A minibinder against thymidine kinase from Candidatus Yanofskybacteria

The binder covers a patch of this thymidine kinase where two helices flank the edge of a sheet. The helices offer leucine, isoleucine and tyrosine side chains, with a histidine and an arginine nearby, while the strands expose backbone groups, a serine and a glutamate. The structures and binding changes described here are a computational model's predictions, not observations.

Target sequence: MADVTVVVGPMRSGKSEEIIGEANKYLIAGMKVLVVKPAIDKRTTGAIASRKWDGGKPVLTKELSAMEVKDEEHLRSLIRRYNPEIIIADECQFFDSWFYDVMLYAAKYLDIPVWLSGLDLDAWKRPFLIMPNLLALADVVIKKTAVCSKCRHLGARFTQKLSGTSSQIEVGDVQYEPRCEKCHVLPSV

Starting binder: QPFTRKEYAYFYFMQFLSELLKKGSDKTDEADKAFQKYLEENDDDDVDEEEVEKEIEKLFKKYLQ

Backbone model:
């Protein structure tokens, strides 16, 4: 049976860089890699991306094309027909509950290593959608941190919401930044 | 059931990306951006696999040199 690895942390914590690095190792080995993300991620169409921030703007440092997954049958079909030797998924907080079952089956019944990346907490420090279930599935958990945008301390674990509504999922240009526990302020407190 | 255009294109692109990485090429990011542009410029229709293979080979031939 293969491992499920779940990589979590706030934005700018290097989650995507971690999973892109893993994908690249398999590609160098000549193995089949399936990279997926949910179809609702609007930041990067058809790709997962590693970014750094320069003057408040993201600067793309690495990119890897991903298959946007519409629904459960789509992903099951991709796995069955492509027969990947590793599955990489980003923005996993936005997958529906069926994703847990598919990843469990892929790793534990098909012997396919699985690397999942996403936001563990929302801006209110609450569990982000499906991520608690994926964390429970994980054989390995990697909790990454970012640099606090306010005080520059290492170890920022939280997403600070700077604009937008009280919704856990925002549409449009909403500003977020990573903050440590001391600098984070609950939105609408 | 056959894959769609974008699904065939993705799988062929991943093969080319593997070849670039094996060679230690510094063009992998440029190649990925070109593939993203291909995805933007083409509909996700049902096409012959051979047609898509030729399109992707044409697009990425220069990166393998």
């Amino acid at each position: 049976m293969a491992d499920v690895t779940v990589v979590v942390g706030p934005m700018r914590s290097g989650k995507s860089e971690e999973i892109i690095g893993e994908a690249n190792k398999y590609l160098i080995a000549g193995m089949k890699v399936l990279v997926v993300k949910p179809a609702i991620d609007k930041r990067t169409t058809g790709a997962i991306a590693s970014r750094k921030w320069d003057g408040g703007k993201p600067v793309l440092t690495k990119e890897l094309s991903a298959m946007e997954v519409k629904d459960e049958e789509h992903l099951r079909s991709l796995i069955r027909r492509y027969n990947p030797e590793i599955i990489i998924a980003d923005e996993c907080q936005f997958f529906d509950s069926w994703f847990y079952d598919v990843m469990l089956y892929a790793a534990k019944y098909l012997d396919i290593p699985v690397w999942l990346s996403g936001l563990d907490l929302d801006a209110w420090k609450r569990p982000f959608l499906i991520m608690p279930n994926l964390l429970a599935l994980a054989d390995v958990v990697i909790k990454k941190t970012a640099v606090c945008s306010k005080c520059r301390h290492l170890g920022a674990r939280f997403t600070q919401k700077l604009s937008g509504t009280s919704s856990q999922i925002e549409v449009g240009d909403v500003q977020y930044e990573p903050r440590c526990e001391k600098c984070h302020v609950l939105p609408s407190v | 059931q056959p894959f769609t255009r974008k699904e065939y294109a993705y799988f062929y692109f991943m093969q080319f990306l593997s070849e670039l990485l094996k060679k230690g090429s510094d063009k992998t990011d440029e190649a990925d951006k070109a593939f993203q542009k291909y995805l933007e410029e083409n509909d996700d229709d049902d096409v012959d696999e051979e047609e898509v293979e030729k399109e992707i080979e044409k697009l990425f031939k220069k990166y393998l040199q």

The binder's first helix runs from Glu7, beside target His74, to Leu21 and Lys22, against target Leu27 and Ile28. Its second helix brings Asp32, Phe35 and Gln36 to target Ser65. Each trial alters the running best, initially this design.

The first trial changes Lys22 to Arg, Asp32 to Leu and Gln36 to Asn. Once these are introduced, the binder becomes weaker in the prediction. Arg22 still rests on target Ile28. Leucine removes an acid from beside target Glu63 but cannot replace the aspartate's hydrogen bonds to Ser65, and Asn36 also leaves that serine, bonding to Glu63. Losing these bonds may outweigh the relief from repulsion.

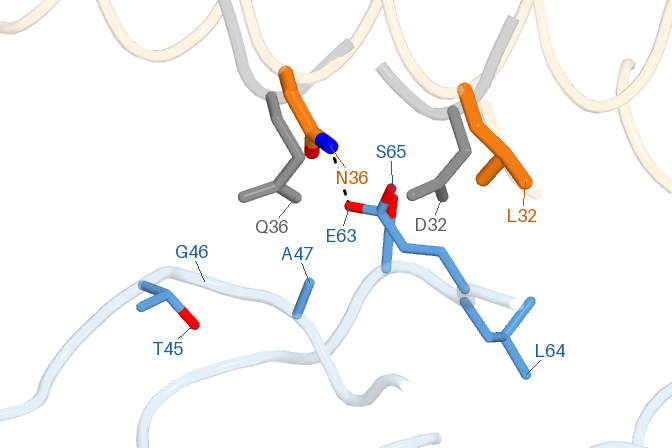
Asp32 to Leu and Gln36 to Asn near target Glu63 and Ser65, with old side chains gray, new ones orange and target residues blue. Only one of the repeated predictions is pictured each time, with dashes for its possible hydrogen bonds; the text counts only contacts that most of the models share.

Next come Phe3 to Glu, Phe11 to Leu, Phe35 to His and Asp44 to Phe. Predicted binding strength is far lower than for the running best, and no reliable pose emerges. The replaced phenylalanines lay against target Arg81, Tyr82 and Ser65, respectively, so lost aromatic packing is a plausible cause.

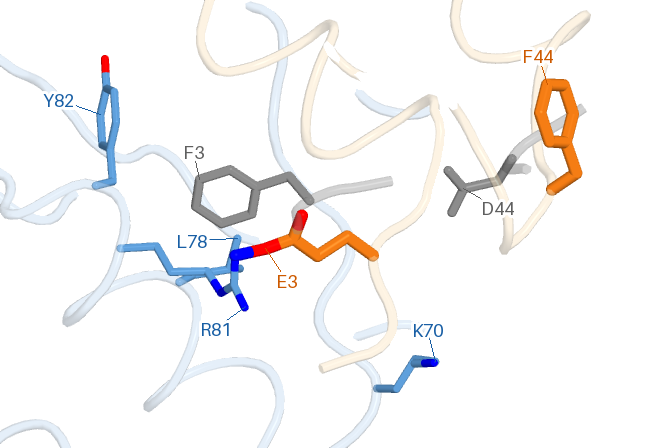
Phe3 to Glu and Asp44 to Phe, with target Lys70, Leu78, Arg81 and Tyr82.

With Glu7 to Gly, Ser18 to Leu, Leu21 to Ala and Asp32 to Glu, computed binding goes down sharply. The model cannot place this variant confidently. Glycine and leucine cannot supply the side-chain hydrogen bonds to target His74 and the Leu27 backbone, alanine offers little packing, and Glu32 retains the negative charge.

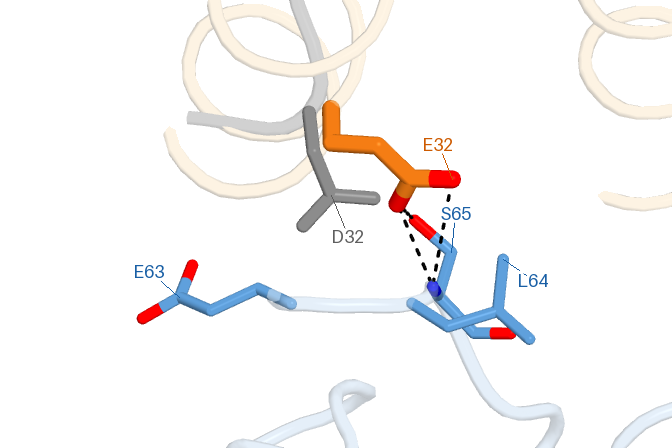
Asp32 to Glu, with target Glu63, Leu64 and Ser65.

In the mutant carrying Tyr10 to Ser, Lys22 to Glu and Lys33 to Glu, predicted binding is greatly diminished, again without a dependable pose. Tyr10 had lain on target Ala66 and Met67 while bonding to the Val35 backbone, a span serine is probably too short to cover. The charge reversals may contribute too.

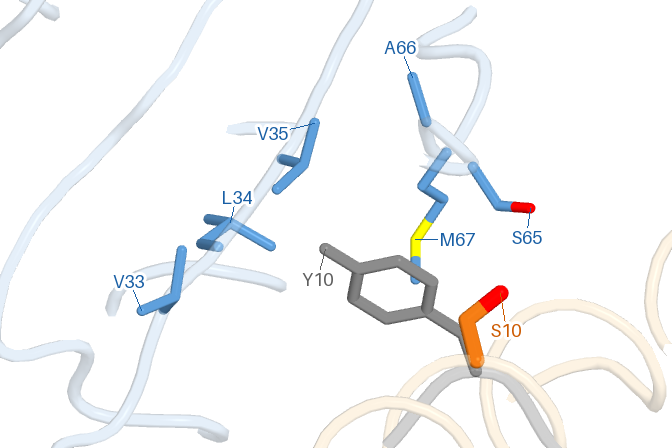
Tyr10 to Ser, with target Val35, Ala66 and Met67.

Per the model, combining Phe3 to Leu, Lys6 to Arg, Leu17 to Lys and Ser18 to Asn probably lowers affinity a great deal. Leu3 keeps target Arg81, and Arg6 only grazes Met67. Lys17 puts a charge against the hydrophobic target Leu27, while Asn18 shifts its hydrogen bond from that residue's backbone to Met31's. Neighbouring contacts with target Asn24, Ile28 and Val33 disappear, suggesting that this end of the helix sits less snugly.

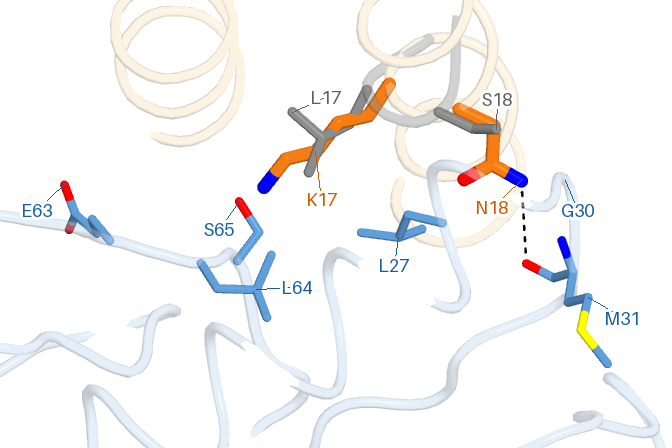
Ser18 to Asn and Leu17 to Lys, with target Leu27, Gly30 and Met31.

The binder bearing Glu7 to Leu, Met14 to Ile, Lys22 to Phe and Gln36 to Pro is predicted to fall far short of the running best. Its position is uncertain. Leu7 cannot hydrogen-bond to target His74, branched isoleucine may fit Leu27 and Val33 less well than flexible methionine, and proline could distort the binder's second helix.

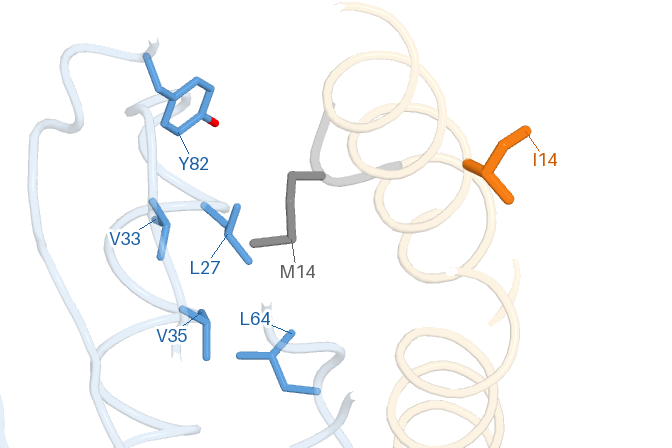
Met14 to Ile, laid onto the earlier design's pose, with target Leu27, Val33 and Val35.

Once Phe3 to Arg, Phe11 to Leu, Leu21 to Phe and Asp29 to Glu are introduced, the binder is expected to be much weaker. There is no trustworthy pose to inspect. Arg3 would bring a like charge to target Arg81, and Leu11 gives up the ring that met Tyr82, but neither is tested alone.

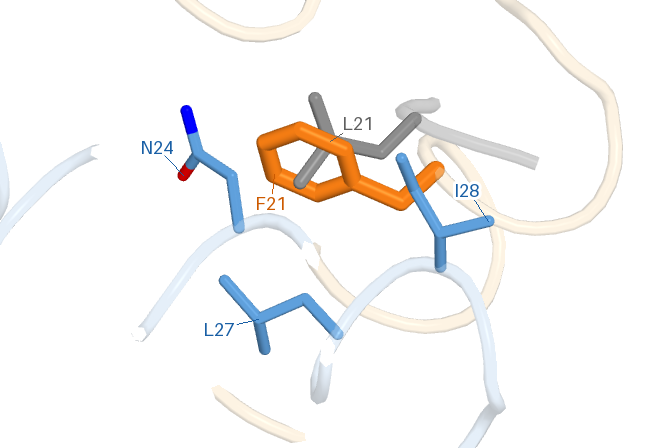
Leu21 to Phe, with target Asn24, Leu27 and Ile28.

For the variant with Phe3 to Met, Phe11 to Met and Asp32 to Pro, modelled binding strength seems lower than for the running best. The methionines preserve contact with target Arg81 and Tyr82. Proline, however, merely brushes target Glu63 and Ser65, so removing the acid again sacrifices its hydrogen bonds.

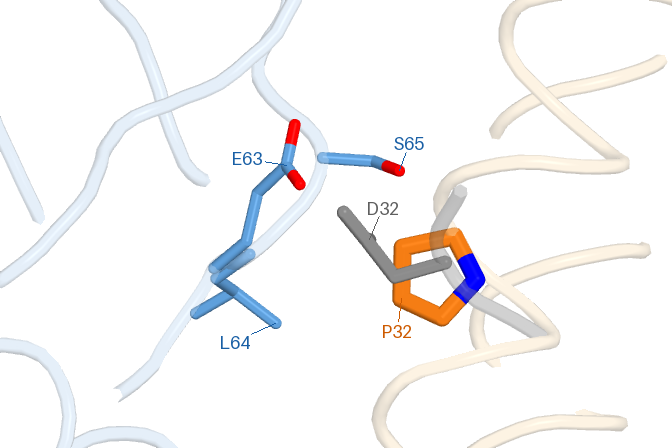
Asp32 to Pro, with target Glu63, Leu64 and Ser65.

With Asp32 to His, Phe35 to Tyr and Leu59 to Glu, predicted binding goes up. His32 hydrogen-bonds to target Ser65 and the Glu63 backbone, which suggests that it keeps the polar anchoring without the repulsion. Tyr35 stays on target Ser65, Glu59 makes no lasting contact, and the binder's Phe3 gains target Ser77 and Leu78. All three substitutions are carried forward in the new running best.

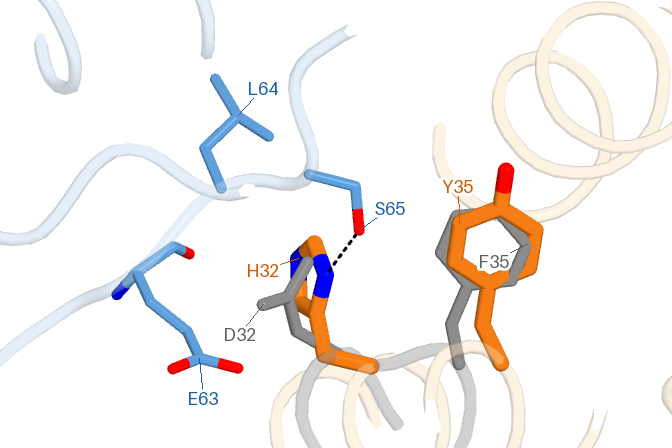
Asp32 to His and Phe35 to Tyr, with target Glu63, Leu64 and Ser65.

In the mutant with Glu7 to Asp, Tyr35 back to Phe and Gln36 to Leu, computed binding is diminished. Asp7 holds target His74 and Leu78 but no longer reaches Met67. Phe35 still meets target Ser65, and position 36 is marginal before and after. These modest shifts do not clearly explain the loss.

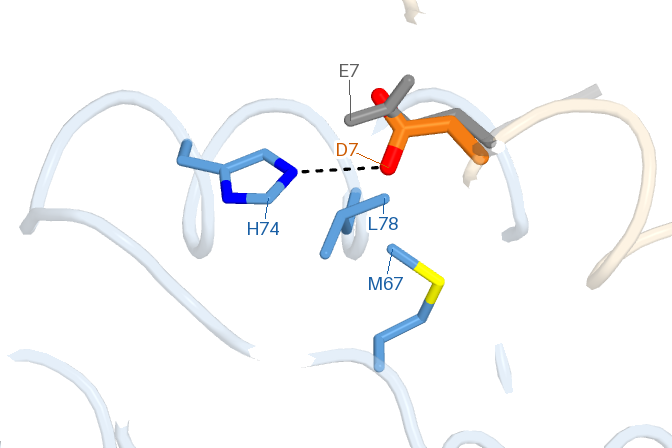
Glu7 to Asp, with target Met67, His74 and Leu78.

The model indicates that Phe3 to Tyr, Lys6 to Arg and Met14 to Asn together probably lower affinity. Asn14 trades packing on target Leu27 for hydrogen bonds to Ser65 and the Val33 backbone. Arg6 remains peripheral, while Tyr3 and Phe11 both lose target Leu78. The new bonds apparently do not repay the lost hydrophobic contact.

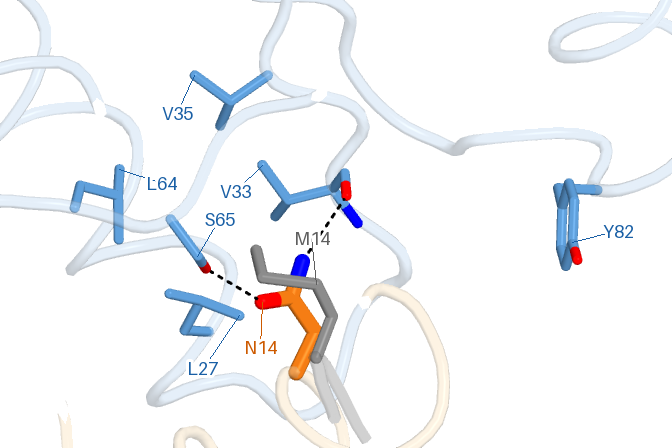
Met14 to Asn, with target Leu27, Val33 and Ser65.

The binder bearing Lys6 to Met, Phe11 to Tyr, Leu17 to Val and Lys22 to Ser greatly underperforms the running best in the model. It also docks differently: Met6 lands on target Leu27 and Ile28, Tyr11 moves to Ser65, Val17 moves to Tyr82, and Ser22 comes away. With the whole interface rearranged, individual effects cannot be read.

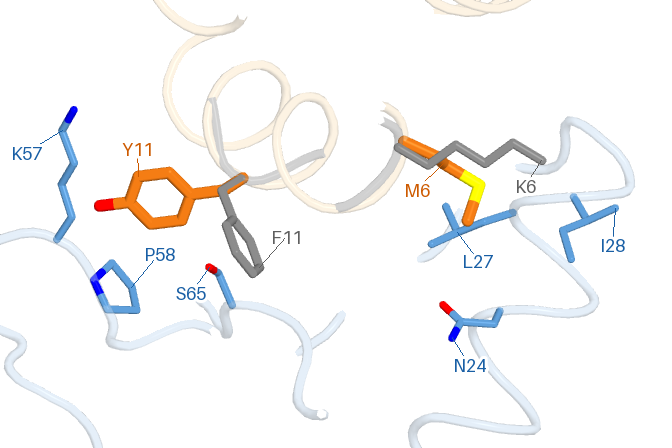
Phe11 to Tyr and Lys6 to Met, with the old binder laid onto the new pose and target Leu27, Ile28 and Ser65 drawn.

Once Phe11 to Ala, Met14 to Ala and Leu21 to Trp are introduced, the binder becomes far weaker by prediction, with no convincing pose. The alanines strip away side chains that covered target Leu78, Arg81, Tyr82 and Leu27. A bulky tryptophan farther along the helix seems unable to compensate.

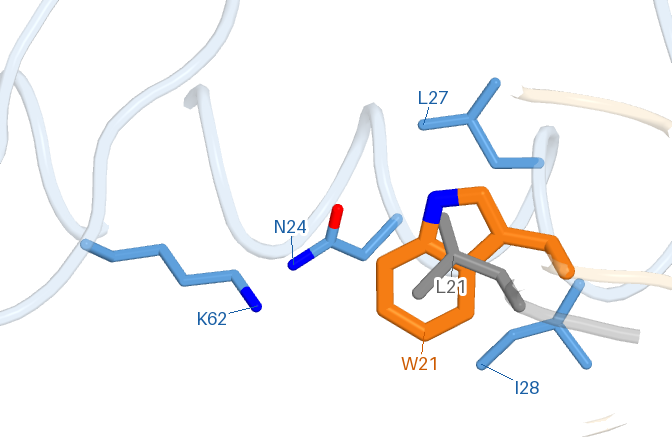
Leu21 to Trp, with target Asn24, Leu27 and Ile28.

For Phe11 to Tyr, Leu21 to Ser and Glu49 to Tyr, computed binding strength seems far below that of the running best. Tyr11 keeps target Tyr82 but loses Leu78 and Arg81, and Ser21 sets a small polar group against Leu27 and Ile28. Tyr49 gives up a salt bridge to target Arg81, although the binder's Glu7 forms one instead. Poorer hydrophobic packing may account for the drop.

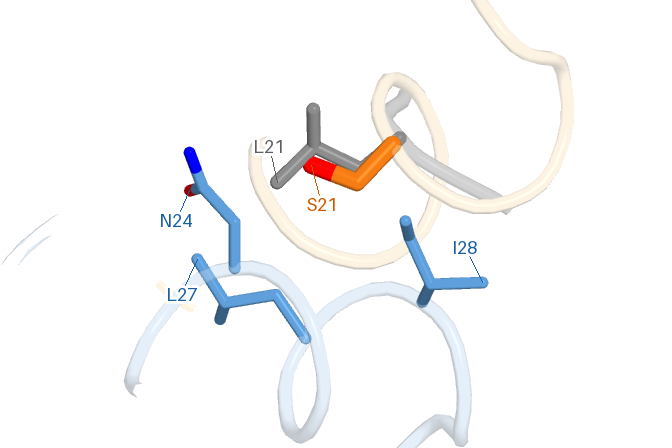
Leu21 to Ser, with target Asn24, Leu27 and Ile28.

With Gln1 to Glu, Tyr8 to Trp, Tyr10 to Asn and Leu17 to Glu, predicted binding goes down steeply. Glu1's backbone bonds to target Arg81, which Trp8 hardly reaches. Asn10 abandons target Leu34, Val35 and Ala66 to bond with Ser65 and Tyr82, and Glu17 leaves Leu27 for Ser65. Polar contacts again look like a poor exchange for packing.

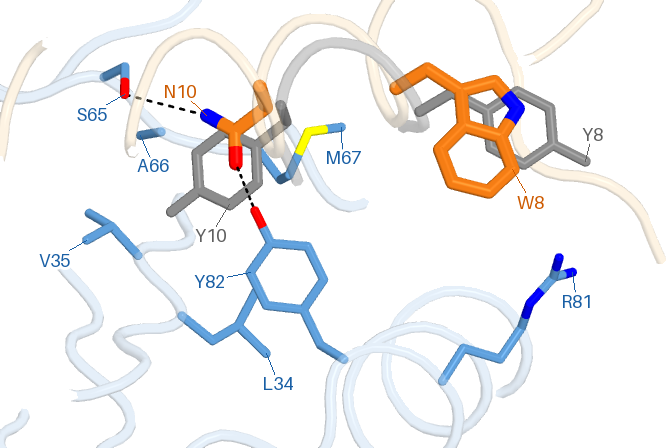
Tyr10 to Asn and Tyr8 to Trp, with target Val35, Ser65, Arg81 and Tyr82.

In the mutant with Phe3 to Leu, Lys6 to Met, Glu7 to Asp and His32 to Gln, modelled binding is enhanced. Gln32's neutral amide bonds to the target backbone at Glu63 and Ser65 as well as to the serine itself. Leu3 retains target Ser77 and Arg81, Asp7 retains His74, and Met6 stays peripheral. The binder's Gln1 and Gln36 gain bonds to the target backbone at Ser77 and Thr45, respectively, though Leu17 loses Leu27. Leu3 and Asp7 both appeared in poorer variants, so Gln32 is a likely but unproven contributor. All four substitutions pass into the running best.

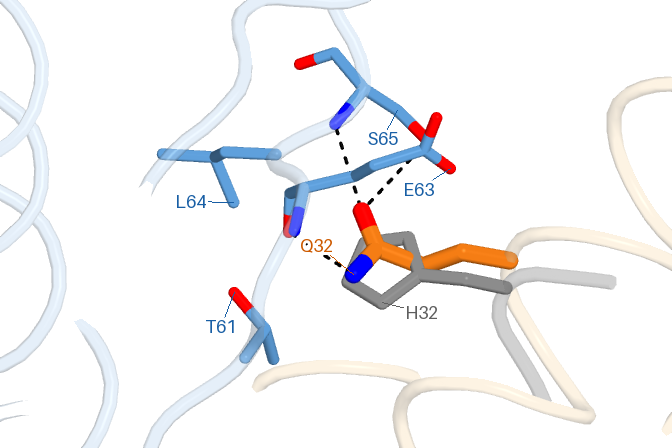
His32 to Gln, with target Glu63, Leu64 and Ser65.

According to the model, Leu3 back to Phe, Tyr10 to Glu and Leu21 to Tyr probably cut affinity severely. Phe3 regains target Leu78, and Tyr21 adds Asn24 and Ile28, although the binder's Ser18 and Lys22 lose packing nearby. Glu10 turns to target Ser65, leaving Leu34, Ala66 and the Val35 backbone. Placing a charge at this largely nonpolar site may be costly.

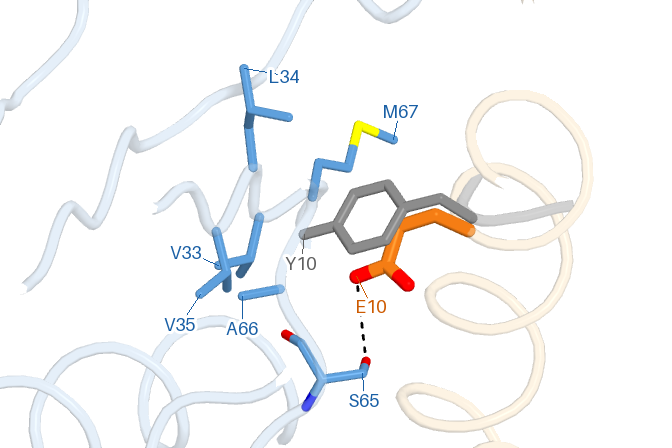
Tyr10 to Glu, with target Leu34, Val35, Ser65 and Ala66.

The binder bearing Tyr10 to Met, Phe13 to Gln and Gln32 to Asn is predicted to underperform the running best. Met10 holds only target Met67 and has no hydroxyl for the Val35 backbone. Gln13 draws back from target Ser65, and the shorter Asn32 bonds to Thr61 and the Glu63 backbone while losing Ser65. The grip on this strand appears to loosen.

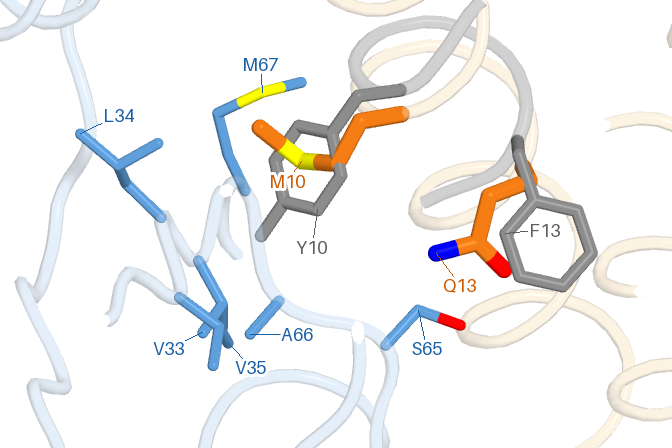
Tyr10 to Met and Phe13 to Gln, with target Val35, Ser65 and Met67.

The best design overall comes from the sixteenth trial. It differs from the start by Leu3, Met6, Asp7, Gln32, Tyr35 and Glu59, and is predicted to bind far better, with a confidently modelled interface.

Final binder: QPLTRMDYAYFYFMQFLSELLKKGSDKTDEAQKAYQKYLEENDDDDVDEEEVEKEIEKEFKKYLQ

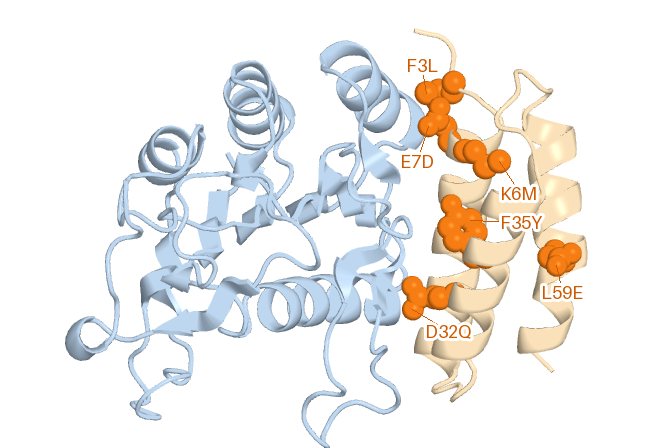
The whole final complex, with the target pale blue, the binder pale orange and side chains that differ from the start as orange spheres.

Because substitutions always come in groups, the preferences are inferences. The predictions favor a first helix with tyrosine at 10, packing on target Leu34, Ala66 and Met67 and bonding to the Val35 backbone, and phenylalanine at 11, covering Leu78, Arg81 and Tyr82. Met14, Ser18 and Leu21 should surround target Leu27. Position 3 suits leucine or phenylalanine against target Arg81, and position 7 an acid that reaches His74. At the margins, the binder's Asp44 and Glu49 form salt bridges with target Lys70 and Arg81.

On the strand side, the predictions favor aromatic rings at 13 and 35 against target Ser65, and glutamine or histidine at 32, long enough to hydrogen-bond to both Ser65 and the Glu63 backbone. They disfavor an acid, leucine, proline or the shorter asparagine at 32, replacement of Tyr10 or Phe11, charges at 17, and small or polar side chains at 14 and 21, where larger rings at 21 show no benefit either.